Engineer: The target is an Actinomycetes protein with an N-terminal phage integrase SAM-like domain, and our sequence may cover just one domain. The site spans helices and neighbouring loops.

Target: MGQRRPRRKGTGSIYRNSRGQWVAAIEVGWSATGKRRRITFKARTEAEVRARLIQAQQRIAVEGPTASFTSISVKRWADEWLEHRQRIVRPGTFVSDQSSIRRWIIPVIGHIRLDVLTPADIRAVARAQEEQGLALPTMQRTHVVLKKMLADAVAEGYQVSHRKRDASSPGVGRSPPVRP

Starting 70-residue minibinder: MESLAAQLARLAQEIFRFAEERFGGEEAERILNEVHEKALEFVAARGEYTFEVALEGYRRARDELYREYQ

Here is the predicted structure of the unmutated complex.
Amino acid sequence: MGQRRPRRKGTGSIYRNSRGQWVAAIEVGWSATGKRRRITFKARTEAEVRARLIQAQQRIAVEGPTASFTSISVKRWADEWLEHRQRIVRPGTFVSDQSSIRRWIIPVIGHIRLDVLTPADIRAVARAQEEQGLALPTMQRTHVVLKKMLADAVAEGYQVSHRKRDASSPGVGRSPPVRP
Amino acid sequence: MESLAAQLARLAQEIFRFAEERFGGEEAERILNEVHEKALEFVAARGEYTFEVALEGYRRARDELYREYQ
């Protein structure tokens, strides 16, 4: 019985589920109570899900068993994203991004986990802004920020279920630019 | 008929306006973020990640805020 710690945990597995989706699963560490933590990735192609598994394996190798691959909420990721954003963009850009996120994105979809976020959830942000009478440029700015934030989540190895199929790179938000 | 998403957004604008009128825009941003934290703690405690539960969490957090800043 598994005397290899973390031994086989870093390898993961890839399989196809009953719905025809490709699934990768990897054990990523331990809770404070000693329970194993396991995450899964789903994708339309084996190549995409394998790329995500490789990224997860690399994160565990660099960061150790506490590497965060659990699905986190949009709110939690947004907070981490804003902390990093503040260090790499000008203050005016940061204030604008923070406002879009805190006033419109987090209230509407902040409670939703990244791995189950849908295109309908994304559209709900814009719909809410329309119902509140926001001008189109403001809604476009919010959409741009949201797309960037979610693309960065994929690049960091988080599972994000909303993104459109893309044969190139899992970290690239290849969705057509939305120009309302 | 207002969608749940619109109700969440409107509630966030209400909270921001309440705080901005009393403390200014920068403090209002911090206060709104505190409401986000409280609301999502409620959602996590319920274990239901639905728009309905999120809306209830925001309403509770808003009510707590209003009592605190009277």

Analyst: Every structure and outcome here comes from modelling, with no experimental test. Swaps are always in the binder, and each variant is compared with the reference, the best design so far.

Engineer: Is E2K with E29R an improvement over the starting design?

Analyst: No, it's a large predicted step backward. In the reference, loop residue E2 hydrogen-bonds to the target's Q132, while E29 in helix 2 grazes the target's R102 and R103. Arginine there may be repelled, but the variant has no reliable pose, and neither swap is isolated.

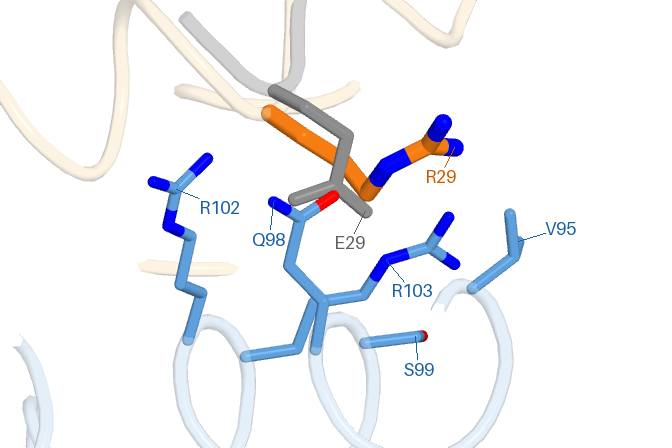
E29R is overlaid on the reference pose near S99, R102 and R103, with the old side chain gray, the new one orange and target residues blue. Throughout, dashed lines are the polar contacts of just the one model drawn; the text counts only contacts that most of the models share.

Engineer: Characterise the outcome of N33R with H36N.

Analyst: Predicted binding is severely impaired. Both sit in helix 2. N33 lies against the target's R102, and H36 hydrogen-bonds to that residue's backbone while touching K75, I106 and P107. Added positive charge or the lost ring could explain why no convincing complex forms.

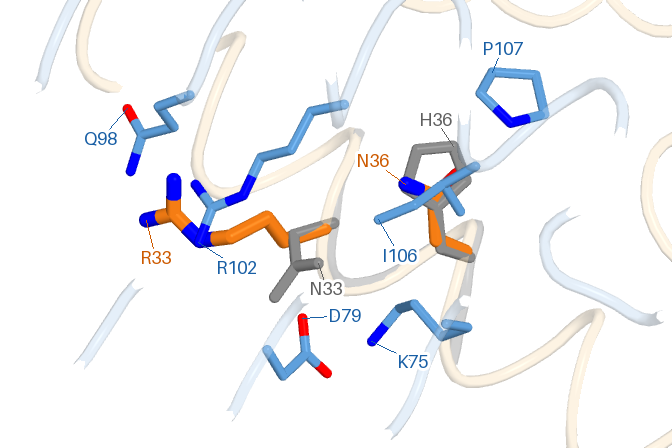
N33R and H36N are overlaid on the reference pose near the target's K75, R102, I106 and P107.

Engineer: Is binding better after A6K?

Analyst: It's predicted to be far worse. A6 in helix 1 rests against the target's A128 and E131. Lysine might seem suited to that glutamate, but the model cannot place this variant confidently, perhaps because a long side chain lacks room.

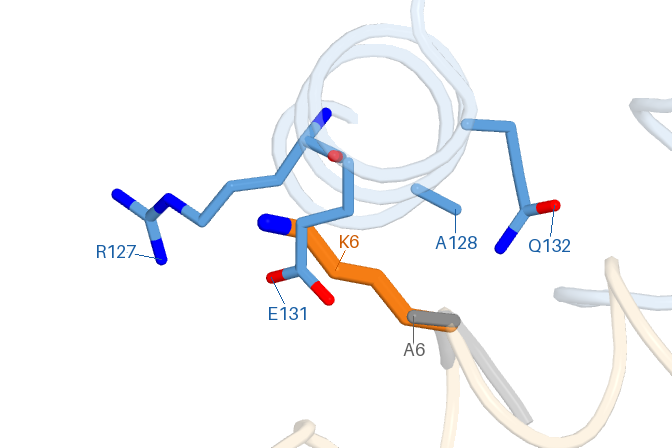
A6K is overlaid on the reference pose beside the target's A128 and E131.

Engineer: Does S3D with F16D leave binding intact?

Analyst: No, it impairs modelled binding. Loop position 3 trades a hydrogen bond to the target's E131 for a salt bridge with R127. In helix 1, D16 still touches the target's R103 and adds a salt bridge, but the binder's L32 loses that arginine. The new charge pairs may not repay the loss of phenylalanine's broad face.

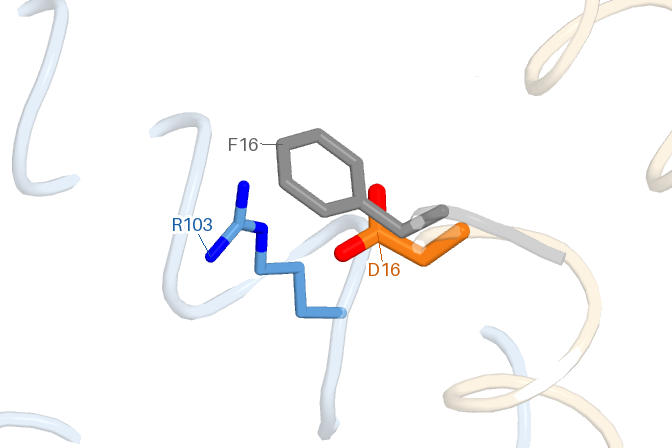
F16D is shown beside the target's R103.

Engineer: How does H36W with F51L alter recognition of the target?

Analyst: Predicted recognition worsens sharply, leaving no dependable pose. Tryptophan may crowd the space where H36 meets the target's R102 backbone. Leucine in helix 3 may cover less of the target's V108, H111 and I112 than F51 does. Either could be responsible.

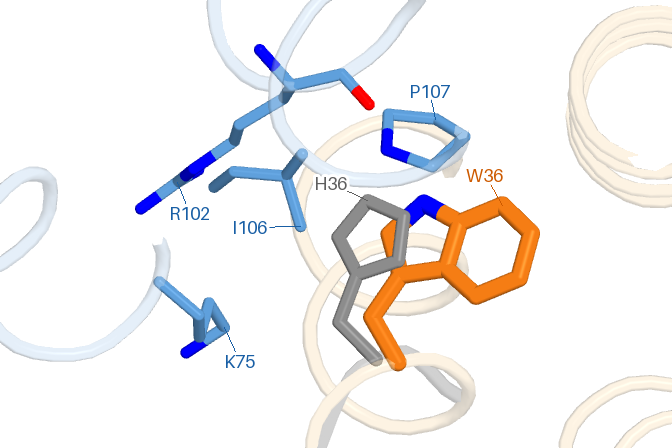
H36W is overlaid on the reference pose near the target's R102, I106 and P107.

Engineer: True or false: F16L with F51I would outperform the reference.

Analyst: False, it's expected to underperform. L16 stays against the target's R103, but I51 keeps only H111, losing V108 and I112. The binder's L8 also shifts from V108 to P107. Keeping both positions hydrophobic seems insufficient, so aromatic size or shape may matter.

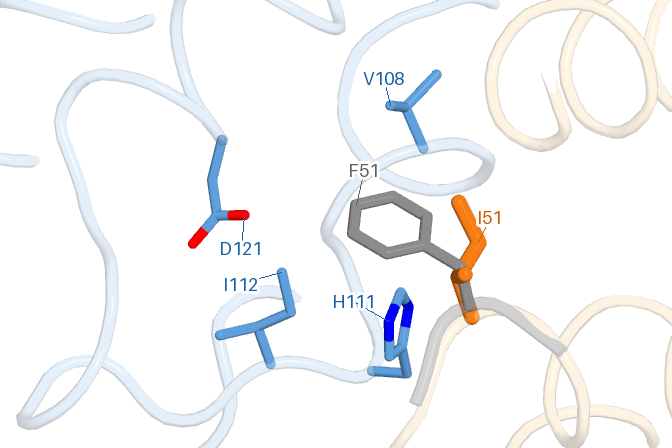
F51I is shown with the target's V108, H111 and I112.

Engineer: Is E37H an improvement?

Analyst: No, the prediction is a major setback, with no trustworthy pose. E37 in helix 2 forms a salt bridge with the target's K75, despite sitting near the like-charged D79. Histidine removes the negative charge, so the bridge probably matters more than that repulsion.

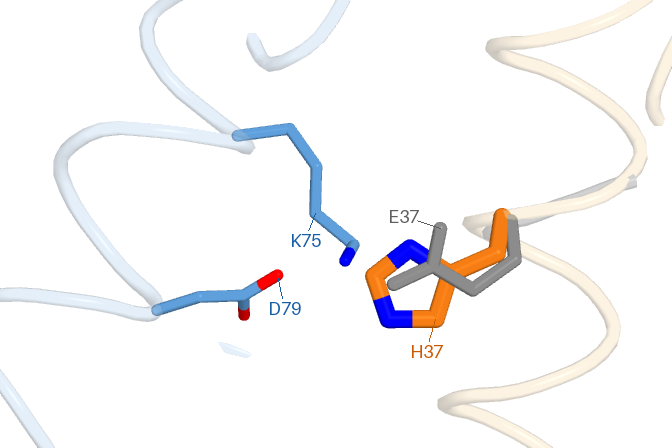
E37H is overlaid on the reference pose near the target's K75 and D79.

Engineer: Characterise A6T with A54V.

Analyst: Modelled binding is heavily impaired, and the placement becomes uncertain. A6 faces the target's A128, and A54 in helix 3 touches H111. Both replacements branch next to the backbone, which adds bulk and suits helices less well than alanine. Their effects can't be separated.

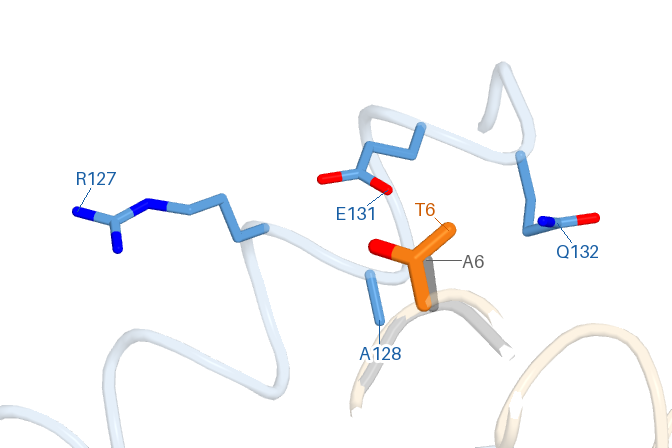
A6T is overlaid on the reference pose near the target's A128 and E131.

Engineer: Is binding better after N33W?

Analyst: No, it's computed to be much worse. Tryptophan can stack on arginine, yet putting it where N33 meets the target's R102 yields no credible pose. As arginine here also belongs to a poorer variant, this spot may prefer a compact side chain.

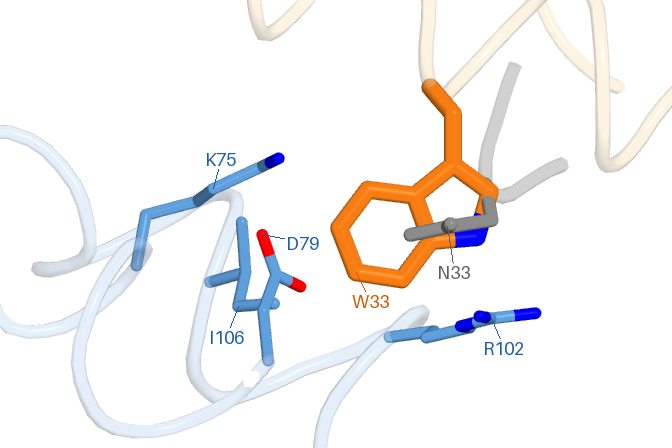
N33W is shown with the target's K75, D79, R102 and I106.

Engineer: Does F16Y with E29W leave binding intact?

Analyst: No, predicted binding suffers badly, with no settled pose. Tyrosine adds a hydroxyl to the ring facing the target's R103, while tryptophan replaces a negative charge near R102 and R103 with bulk. Both variants that remove E29 fare poorly, though each includes another swap.

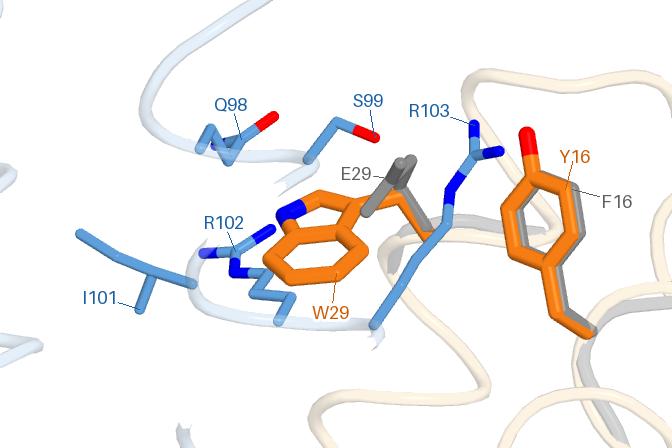
F16Y and E29W are overlaid on the reference pose near the target's S99, R102 and R103.

Engineer: How does A9E alter recognition?

Analyst: It worsens greatly in the model, which finds no firm placement. A9 in helix 1 sits against the target's W104. Glutamate would push a charge toward that largely nonpolar surface, probably at the cost of shedding its water.

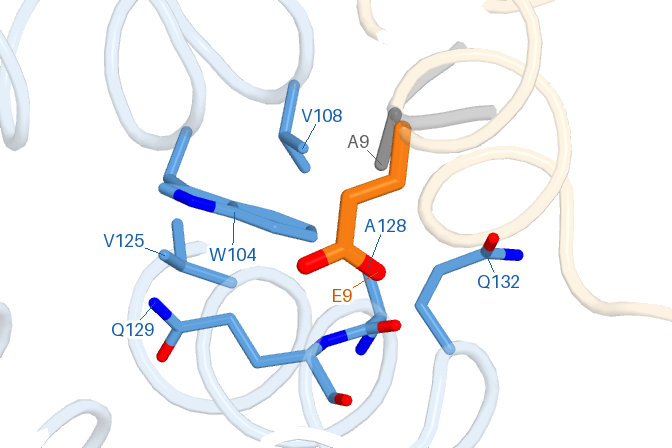
A9E is overlaid on the reference pose near the target's W104, V108 and A128.

Engineer: True or false: L40V would outperform the reference.

Analyst: True, it's predicted to bind better, and it becomes the reference. Valine in helix 2 touches the target's K75 and H111 just as leucine does. Elsewhere, the binder's A6 gains a backbone hydrogen bond with the target's Q132, and L32 loses R103. The local contacts don't explain the gain.

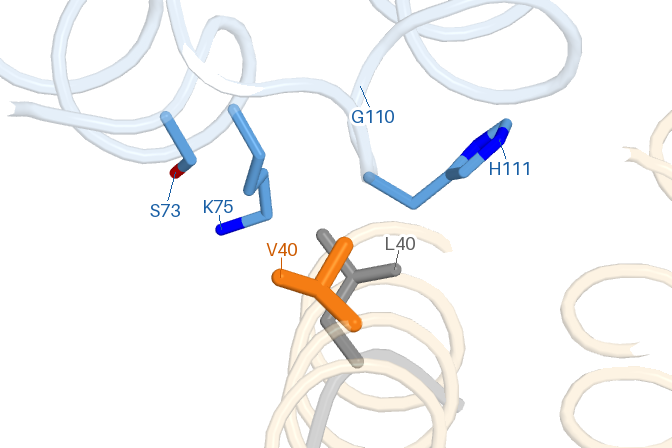
L40V is shown with the target's K75, G110 and H111.

Engineer: Is Q13R with F16G an improvement over that reference?

Analyst: No, it's a big predicted step backward, without a reliable pose. Q13 in helix 1 hydrogen-bonds to the target's R103 backbone and lies against W104. Arginine brings like charge toward R103, while glycine removes the ring covering it and may loosen the helix.

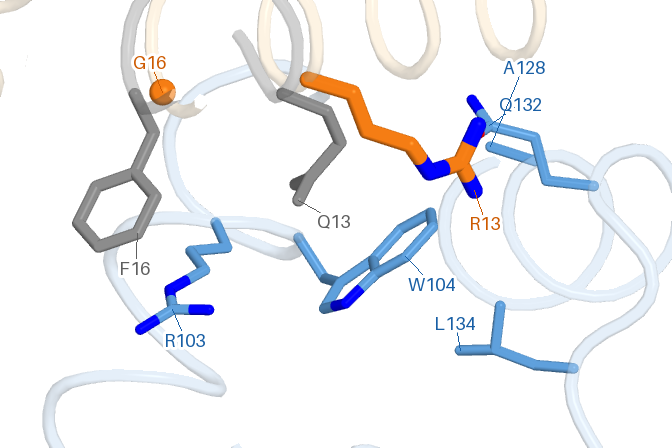
Q13R and F16G are overlaid on the reference pose near the target's R103 and W104.

Engineer: Characterise R10E with Y49L.

Analyst: Expected binding is strongly impaired, and the pose is unresolved. R10 in helix 1 touches the target's Q132, and reversing its charge could repel nearby E131. Loop residue Y49 only brushes the target's H111 and R113, so its contacts say little about a loss this large.

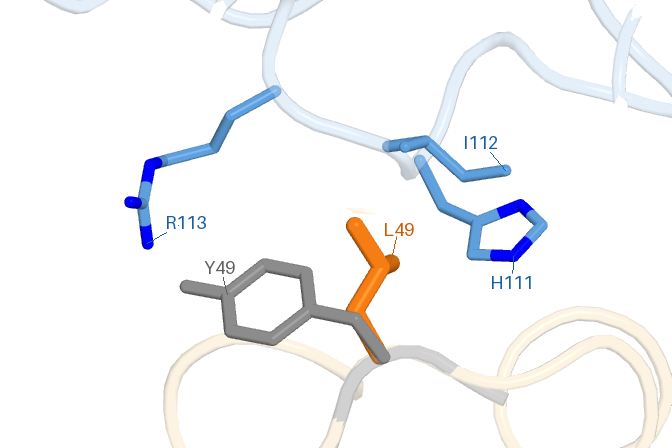
Y49L is overlaid on the reference pose near the target's H111, I112 and R113.

Engineer: Is binding better after A19L with V40F?

Analyst: Better, yes, by prediction, and both swaps carry forward. F40 keeps the target's K75 and H111 and also reaches I106 and G110. The binder's E29 gains a hydrogen bond to the target's S99, while S3 and A5 lose their contacts. The ring's wider coverage plausibly helps. Position 19 in helix 1 has no steady target contact either way, but leucine could contribute through the fold.

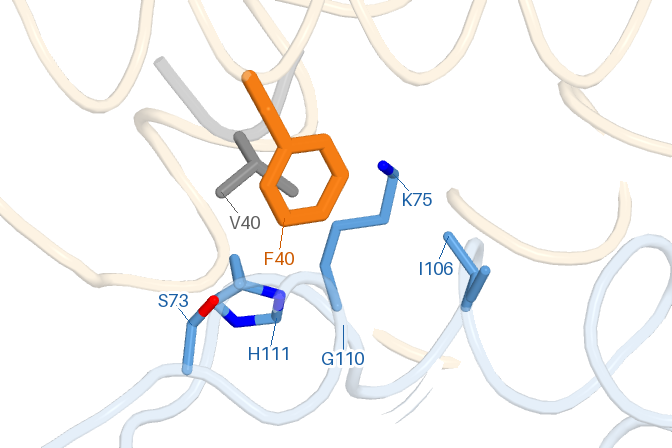
V40F is shown with the target's K75, I106, G110 and H111.

Engineer: Does A9Y with A54Y leave binding intact?

Analyst: No, computed binding weakens. A9 makes only glancing contact in this reference, whereas Y9 presses against the target's W104 and A128. Y54 keeps H111, adds G110 and hydrogen-bonds to the I106 backbone. The binder's L32 loses R103, so the rings may disturb the overall fit, but the contacts give no clear explanation.

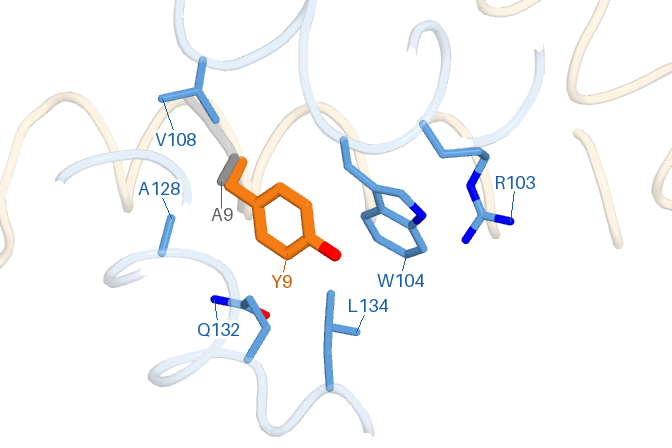
A9Y is shown near the target's W104 and A128.

Engineer: How does V43I with A44E alter recognition?

Analyst: Predicted recognition improves, and both swaps are kept. Neither helix 2 position has steady target contact in the reference. Now I43 reaches the target's H111, and E44 forms a salt bridge with R76, as does the binder's E37. Together they appear to extend the interface, though neither earns the credit alone.

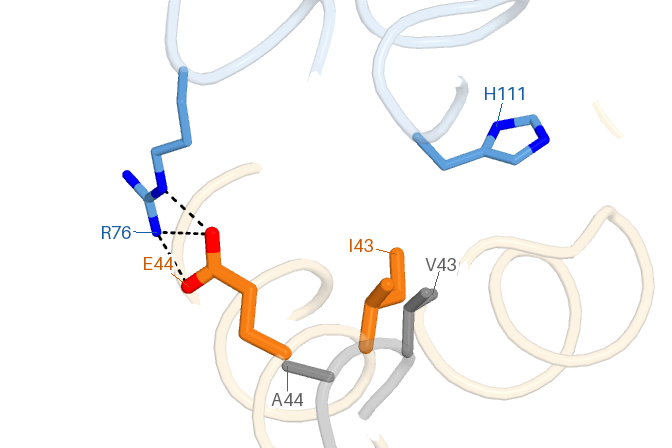
V43I and A44E are shown with the target's H111 and R76.

Engineer: Which design is best overall?

Analyst: That one, which is predicted to bind far better than the start, with a confidently modelled interface. It carries A19L, L40F by way of valine, V43I and A44E.

Final sequence: MESLAAQLARLAQEIFRFLEERFGGEEAERILNEVHEKAFEFIEARGEYTFEVALEGYRRARDELYREYQ

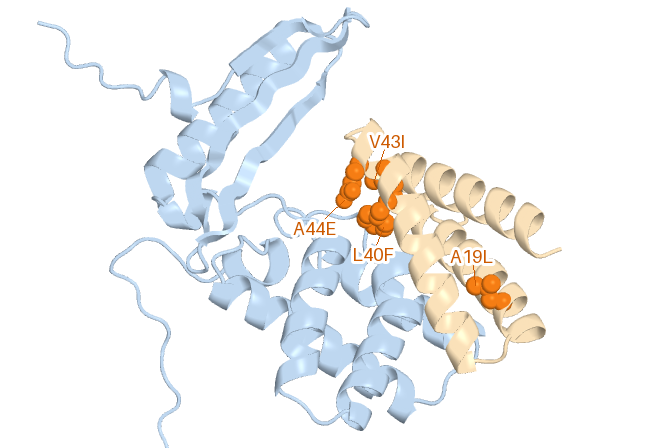
The whole final complex shows the target pale blue, the binder pale orange and the side chains changed from the start as orange spheres.

Engineer: What does this target want from a binder?

Analyst: The predictions favor nonpolar cover around the target's H111, from the binder's F40, I43, F51 and A54, with L8 and A12 on P107 and F16 and L32 against R103. They favor acidic side chains at binder positions 37 and 44, facing the target's K75 and R76. The binder's Q13 and H36 supply hydrogen bonds to the target's backbone, while E29 and N33 bond to S99 and R102.

They argue against lysine at binder position 6, glutamate at 9, tryptophan at 33 and histidine at 37. Less certainly, since the evidence comes from paired swaps, they favor keeping F16, H36 and F51, leaving position 54 small, and avoiding new positive charge near the target's R102 and R103.